# Nineteen minibinder variants against profilin

The target is profilin from Schistosomatidae.

Target sequence: MSADSWDNHCVTYVANNKCLKNLCMTAIDGSHLGTSNPDFRIPPELILQLKSILDGGLDTSIFFMGEKYIVLQHDSSCLVSRCGKKSLIFYATRKICLVGQTVDDDQNNCTQGNFAISRMRDHYERMGY

Starting binder: SAEELAEEFLQDLFELLAEKSAGFSDEEIEDYAESLAAQIKGLPPEEQERLVREIKERASPRAVRVFLRLYNQ

Modelled complex:
């Protein structure tokens, strides 16, 4: 029931932002909240690794579903990574984490994907989340 | 727990749209209404009906219009 609510927001957001293929939400500790696609789930240990990079960790790559994503940039709340033509974009707020995957094509819209996820992050942060 | 967080967020979002929507920009209304409509659809039908009724009664006309459009998609 509450998991359906998180799923519904992810599904709706992906539908409204065509640069995104998938979107997953977790609590700040990495525990699952919801996903736009049941096959797109971010393991808690990956969430914790992403957060450690934001906190000054030195990893230059991450592994997701057997693929290596190269960390392109990060700041105190955001990390952008890439594997070929697709990107994983990570944002953390006070209470949640957001992971978006961009569509996989020659005109990968990493910038548009980053903007879309940052807007969703702002929505949750404005609410105190 | 994920359930507790979802309940807390939903209540806060509902009250924000119901009580303060008259002062929001069109973009803020779109974002809040999109999130609220999506979250409500995860609830039991009886609870959905109650919350939709309350939004219609309490939110600004502009917010109600946007919310209903997104809820009925």
């Amino acid at each position: 029931m509450s998991a359906d609510s998180w799923d519904n927001h992810c599904v709706t957001y992906v539908a409204n932002n065509k640069c995104l293929k998938n979107l997953c939400m977790t609590a700040i500790d990495g525990s699952h909240l919801g996903t736009s696609n049941p096959d797109f789930r971010i393991p808690p240990e990956l969430i914790l690794q992403l957060k450690s990079i934001l906190d000054g960790g030195l990893d230059t790559s991450i592994f997701f579903m057997g693929e290596k994503y190269i960390v392109l940039q990060h700041d105190s709340s955001c990390l952008v990574s890439r594997c070929g033509k697709k990107s994983l974009i990570f944002y953390a707020t006070r209470k949640i984490c957001l992971v978006g995957q961009t569509v996989d094509d020659d005109q990968n819209n990493c910038t548009q994907g980053n903007f879309a996820i940052s807007r969703m992050r702002d929505h949750y942060e404005r609410m105190g989340y | 727990s994920a359930e507790e967080l979802a309940e807390e967020f939903l209540q806060d979002l509902f009250e924000l749209l119901a009580e303060k929507s008259a002062g929001f920009s069109d973009e803020e209304i779109e974002d809040y209404a999109e999130s609220l409509a999506a979250q409500i659809k995860g609830l039991p039908p009886e609870e959905q009906e109650r919350l939709v009724r309350e939004i219609k009664e309490r939110a600004s006309p502009r917010a109600v219009r946007v919310f209903l459009r997104l809820y009925n998609q």

Every structure and binding effect described here is predicted by computation, not measured.

Round 1. Gly42→Ala is inferior to the starting design by the score. This glycine, in the binder's second helix, only grazes the target's Asp4, Ser5 and Asn8. The variant cannot be placed reliably on the target, so the cause is unclear.

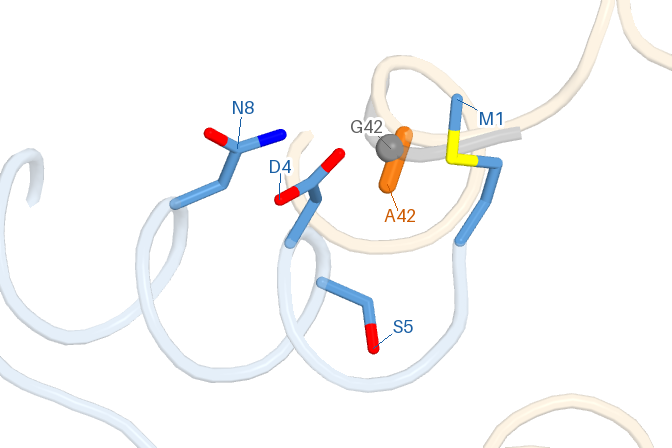
Gly42→Ala near the target's Asp4, Ser5 and Asn8, with the old side chain gray, the new one orange and target residues blue. Each close-up shows one of several predicted models, with close polar atoms joined by dashes; some don't hold up in repeat predictions, and the text doesn't count them.

Round 2. Glu34→Ala brings a predicted loss. The glutamate, also in the second helix, rests against the target's Thr12 and hydrogen bonds to Asn16. Alanine is probably too short to cover that patch, though its binding pose is uncertain.

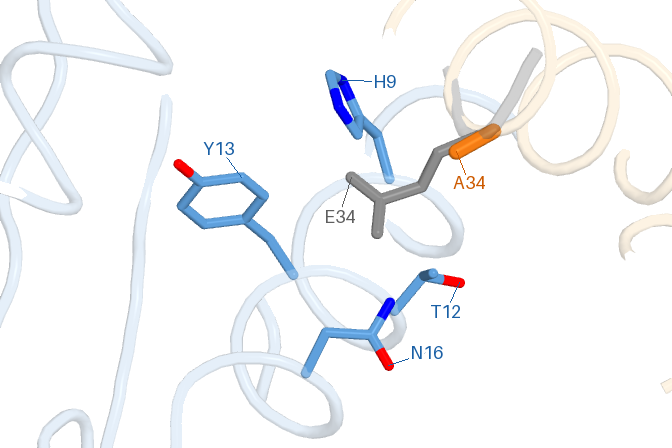
Glu34→Ala beside the target's Thr12, Tyr13 and Asn16.

Round 3. Glu34→Met is far superior by the score and becomes the running best. Methionine gives up the hydrogen bond but lies across the target's Thr12, Tyr13 and Asn16. A long, flexible, nonpolar chain seems to suit this surface better than a charge, perhaps because it can settle against the tyrosine ring.

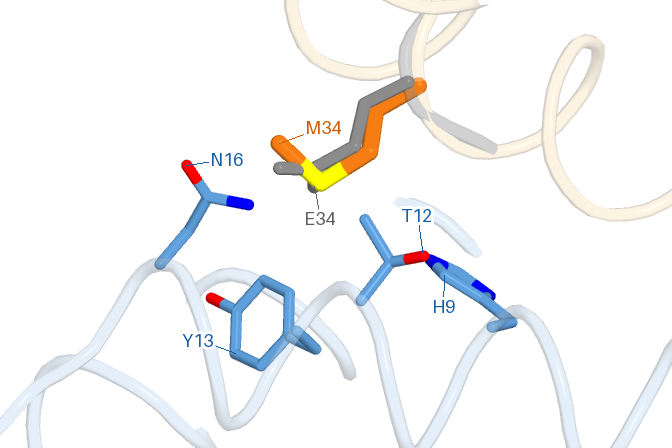
Glu34→Met with the target's Thr12, Tyr13 and Asn16.

Round 4. Phe9→Thr and Leu43→Met together give a predicted loss. In the first helix, Phe9 touches the target's Trp6, Tyr124, Met127 and Tyr129, while threonine keeps only Tyr129. Either residue at loop position 43 merely brushes the target's Met1. A polar group in a hydrophobic patch may be costly, but the paired swaps cannot be separated.

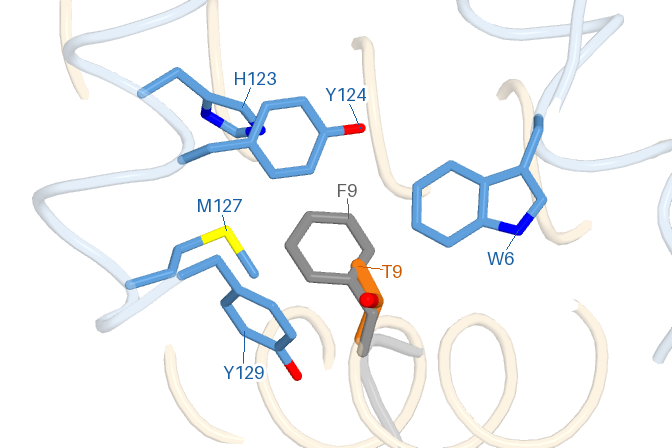
Phe9→Thr among the target's Trp6, Tyr124, Met127 and Tyr129.

Round 5. With Glu8→Ala, the predicted loss is large. Alanine retains the backbone hydrogen bond to the target's Tyr129 but loses the packing against it and the salt bridge to Lys95. Glutamate's length and charge may both be useful here.

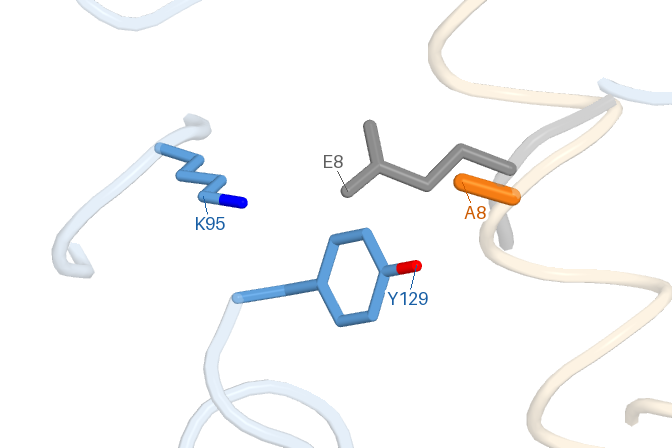
Glu8→Ala near the target's Lys95 and Tyr129.

Round 6. Ala2→Met is inferior by the score. At the start of the first helix, methionine reaches the target's Ala27 and Leu33, but the backbone hydrogen bond to Trp6 disappears. The binder's Glu3 and Ala6 also leave the target's Ser2, suggesting that the added bulk shifts the helix tip.

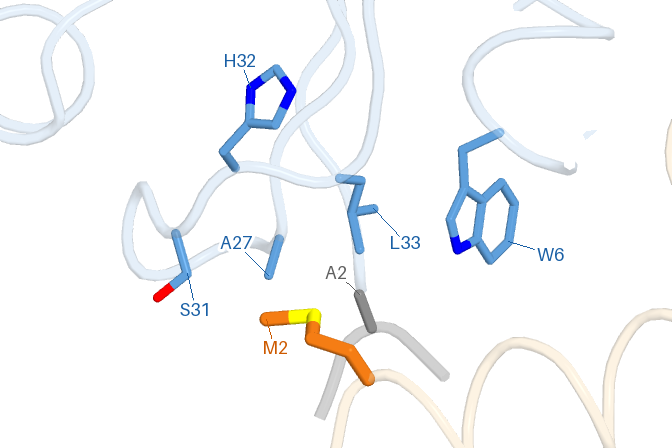
Ala2→Met with the target's Trp6, Ala27 and Leu33.

Round 7. Asp31→Thr produces a large predicted loss. From the second helix, the aspartate forms salt bridges with the target's Arg119 and Arg126. Threonine still touches His123, but a neutral side chain cannot pair with either arginine's charge, which likely explains the drop.

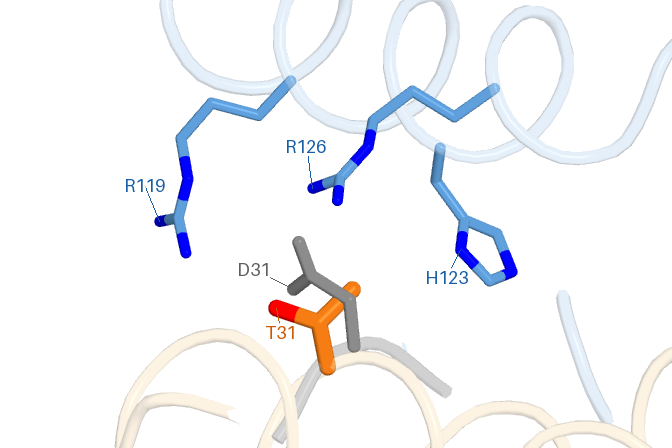
Asp31→Thr facing the target's Arg119, His123 and Arg126.

Round 8. Gly42→Lys is far inferior by the score. In the running best, the glycine's backbone hydrogen bonds to the backbone of the target's Met1. A long, charged chain may not fit so close to the target, but the variant has no dependable pose to confirm this.

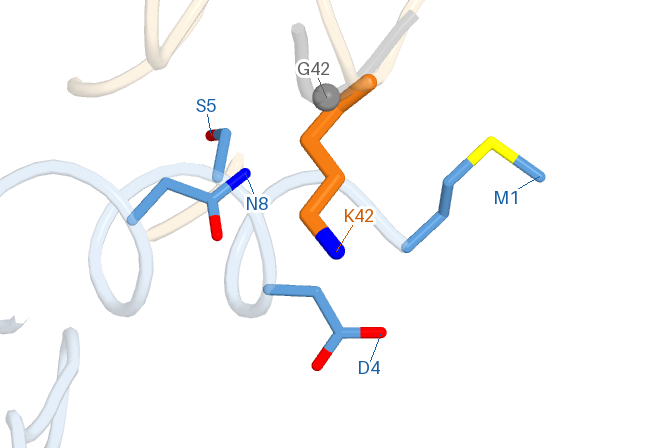
Gly42→Lys near the target's Met1, Asp4, Ser5 and Asn8.

Round 9. Glu30→Asp registers a predicted loss. Both acids sit at the edge of the interface and hardly reach the target's Arg119, so the contacts offer no explanation.

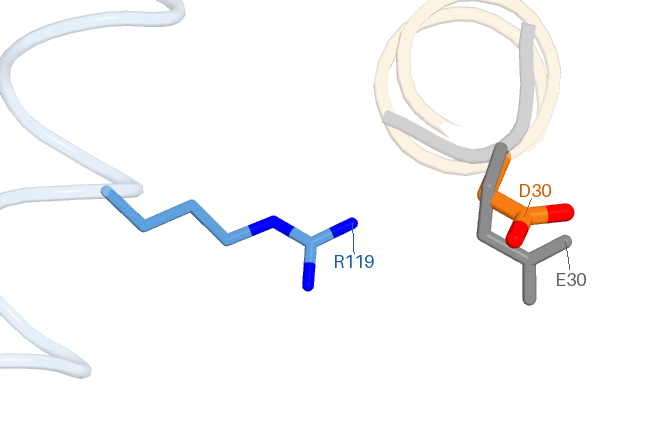
Glu30→Asp beside the target's Arg119.

Round 10. Glu30→Lys is also inferior by the score. Lysine makes no consistent contact, and the binder's Glu27 stops packing against the target's Arg119. Charge repulsion could contribute, but aspartate kept the negative charge and also lost ground, so charge cannot be the whole story.

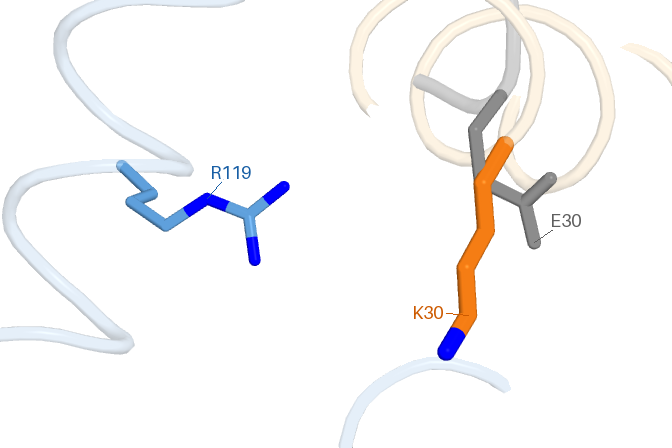
Glu30→Lys beside the target's Arg119.

Round 11. Leu5→His leads to a large predicted loss. The leucine, in the first helix, nestles among the target's Trp6, Leu33 and Tyr129. A flat, polar ring is probably a poor match for that greasy site, although the variant's placement is uncertain.

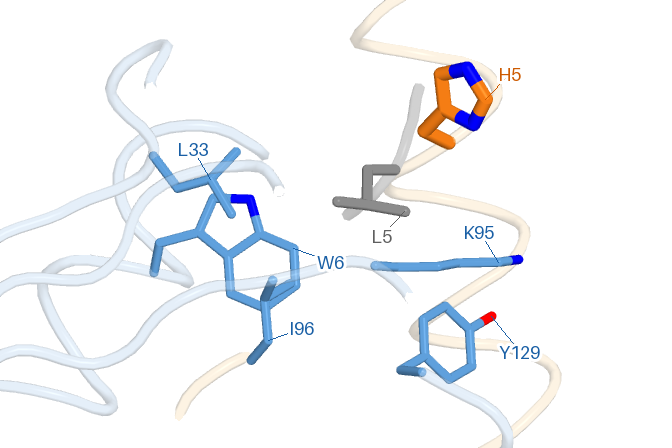
Leu5→His, laid onto the earlier design's pose, among the target's Trp6, Leu33 and Tyr129.

Round 12. By the score, Ala2→Val is far inferior. Valine touches the target's Leu33 but, like methionine, forfeits the backbone hydrogen bond to Trp6. Both results suggest that a small residue lets the helix tip sit properly, and that extra hydrophobic contact does not compensate.

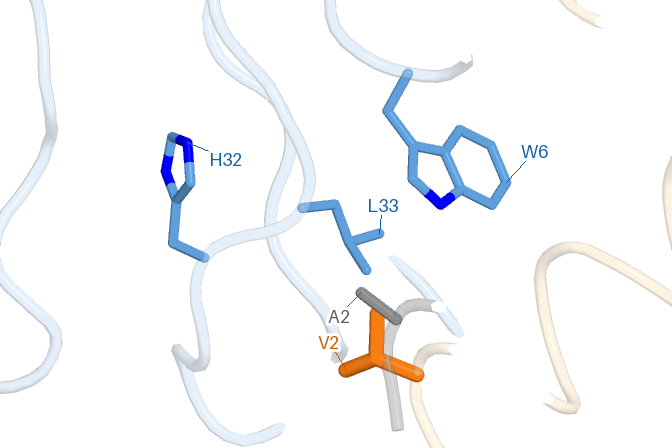
Ala2→Val with the target's Trp6, His32 and Leu33.

Round 13. Glu27→Ala is about level by the score, and the running best keeps its glutamate. The swap removes packing and a salt bridge with the target's Arg119. That pairing appears dispensable, perhaps because the binder's Asp31 engages the same arginine.

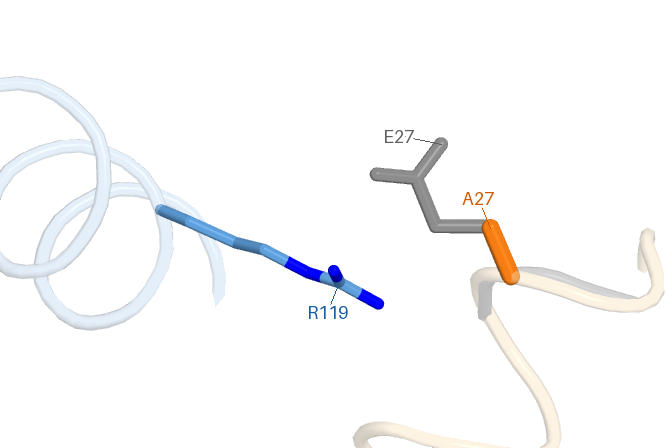
Glu27→Ala near the target's Arg119.

Round 14. Gln39→Phe delivers a large predicted gain and joins Met34 in the running best. Glutamine contacts only the target's Ser5, whereas phenylalanine spans Ser5, Trp6 and His9, plausibly burying more surface beside the two aromatic rings. Nearby, the binder's Phe9 trades the target's Trp6 for His123, and its Ser35 gains contact with His9.

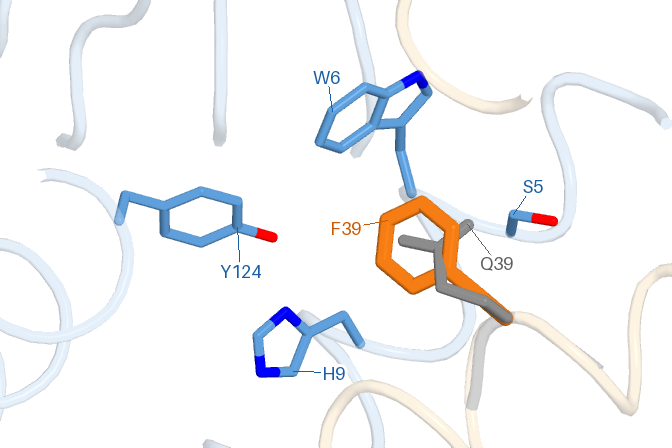
Gln39→Phe with the target's Ser5, Trp6 and His9.

Round 15. Ser35→Ala comes out inferior by the score. Midway along the second helix, the serine touches the target's His9 and His123 and hydrogen bonds to the latter, while alanine only skims His9. The small hydroxyl seems valuable, since a new salt bridge from the binder's Glu28 to the target's Arg126 does not offset the change.

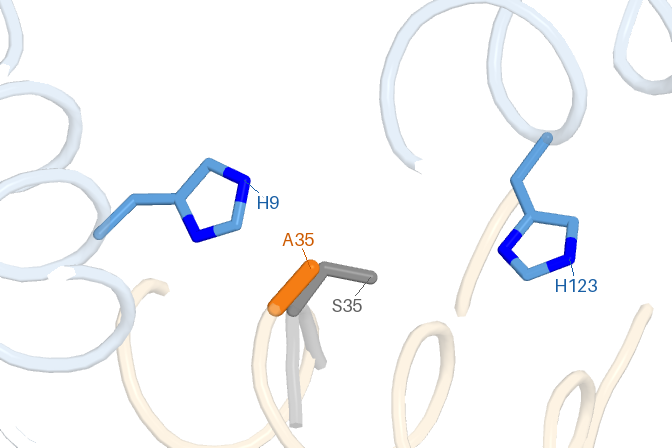
Ser35→Ala between the target's His9 and His123.

Round 16. Combining Leu5→Ile with Asp31→Glu gives a large predicted loss. Isoleucine holds the target's Trp6 and Tyr129 but misses Leu33. Glutamate keeps the salt bridge to Arg126 but loses Arg119 and His123. Each swap preserves chemistry while changing shape, and either could be responsible.

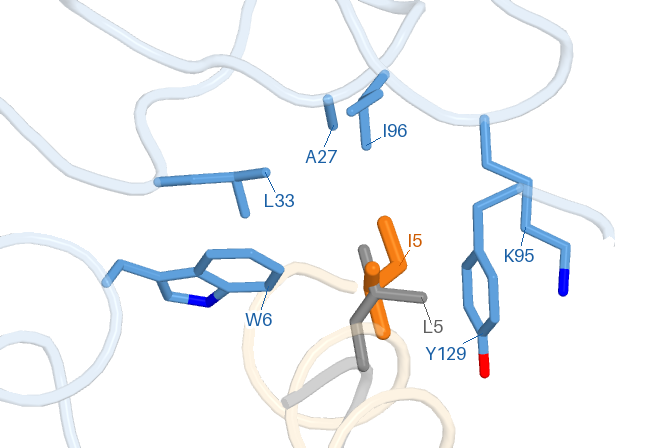
Leu5→Ile among the target's Trp6, Leu33 and Tyr129.

Round 17. Met34→Tyr with Ala38→Leu is far inferior by the score. Tyrosine hydrogen bonds to the target's Asn16 but loses Tyr13. One helical turn along, leucine gains Thr12 but gives up alanine's packing and backbone hydrogen bond with Asn8. The added bulk may displace the helix, as the binder's Asp31 also loses its salt bridge to the target's Arg119.

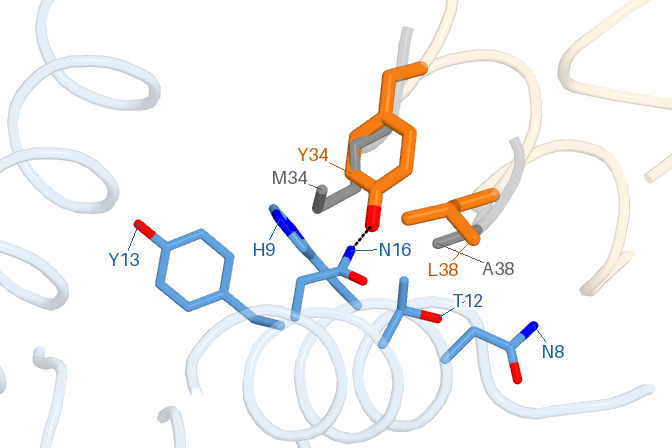
Met34→Tyr and Ala38→Leu along the target's Asn8, His9, Thr12, Tyr13 and Asn16.

Round 18. Phe9→Val and Gly42→Ala yield a predicted gain, and both enter the running best. Valine keeps the target's Tyr124 and Tyr129 while releasing His123 and Met127. Alanine now sits against Asp4 and Ser5, which glycine scarcely covered. Gly42→Ala alone was a predicted loss in the starting design, so its effect may depend on its neighbors, and neither swap can take sole credit.

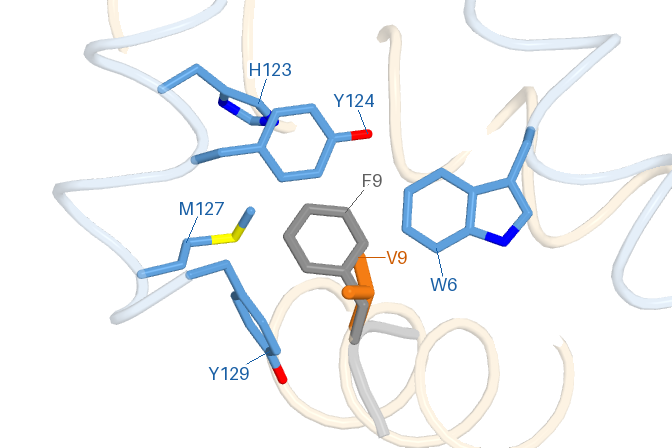
Phe9→Val with the target's His123, Tyr124, Met127 and Tyr129.

Round 19. Ser35→Asp plus Ala38→Asn results in a large predicted loss. Aspartate hydrogen bonds to the target's His9 and His123, while asparagine replaces the backbone bond to Asn8 with a bond to Thr12. Meanwhile, the binder's Asp31 loses its salt bridge to the target's Arg126. The new bonds may not repay the cost of burying larger polar groups, though neither swap is isolated.

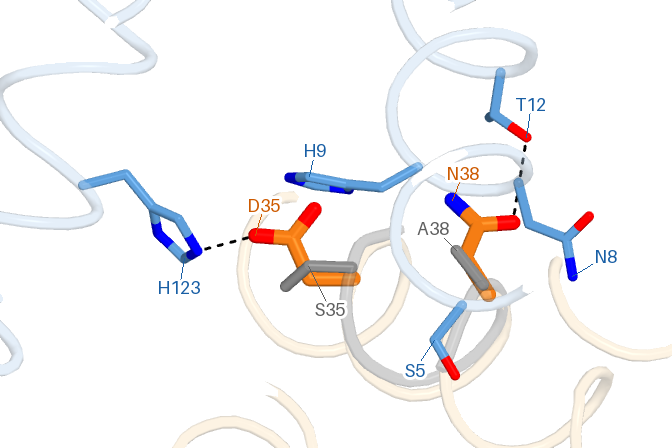
Ser35→Asp and Ala38→Asn near the target's Asn8, His9, Thr12 and His123.

The best design overall comes from round 18 and carries Phe9→Val, Glu34→Met, Gln39→Phe and Gly42→Ala. It is far superior to the start by the score, and its predicted interface is a confident one.

Final binder: SAEELAEEVLQDLFELLAEKSAGFSDEEIEDYAMSLAAFIKALPPEEQERLVREIKERASPRAVRVFLRLYNQ

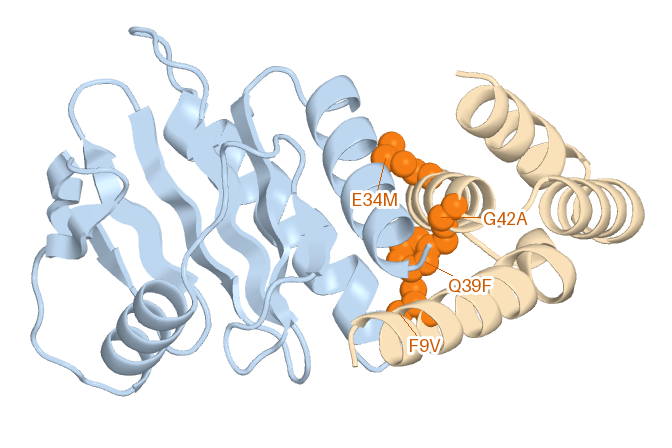
The final complex, with the target pale blue, the binder pale orange and side chains that differ from the start as orange spheres.

So what does this profilin want? On the binder's second helix, the predictions favor a flexible hydrophobe, Met34, over the target's Thr12, Tyr13 and Asn16, and an aromatic, Phe39, against Ser5, Trp6 and His9. They also favor Asp31 between the target's Arg119 and Arg126, and a small hydroxyl, Ser35, beside His123. The binder's Glu30 is preferred for unclear reasons, while its Glu27 seems optional.

On the first helix, the predictions favor Leu5 in the target's Trp6, Leu33 and Tyr129 patch, with a nonpolar residue at position 9, where valine suffices alongside Ala42. The binder's Glu8 is worth keeping against the target's Tyr129, although its salt bridge to Lys95 is absent from the final model.

The predictions argue against bulk at binder positions 2 and 42, a polar ring at 5, and losing the acid at 8 or 31. Position 38 also looks safest small, though it is only tested in paired swaps. Above all, they disfavor adding a contact at the expense of the backbone hydrogen bonds and the Asp31 salt bridges that appear to seat the two helices.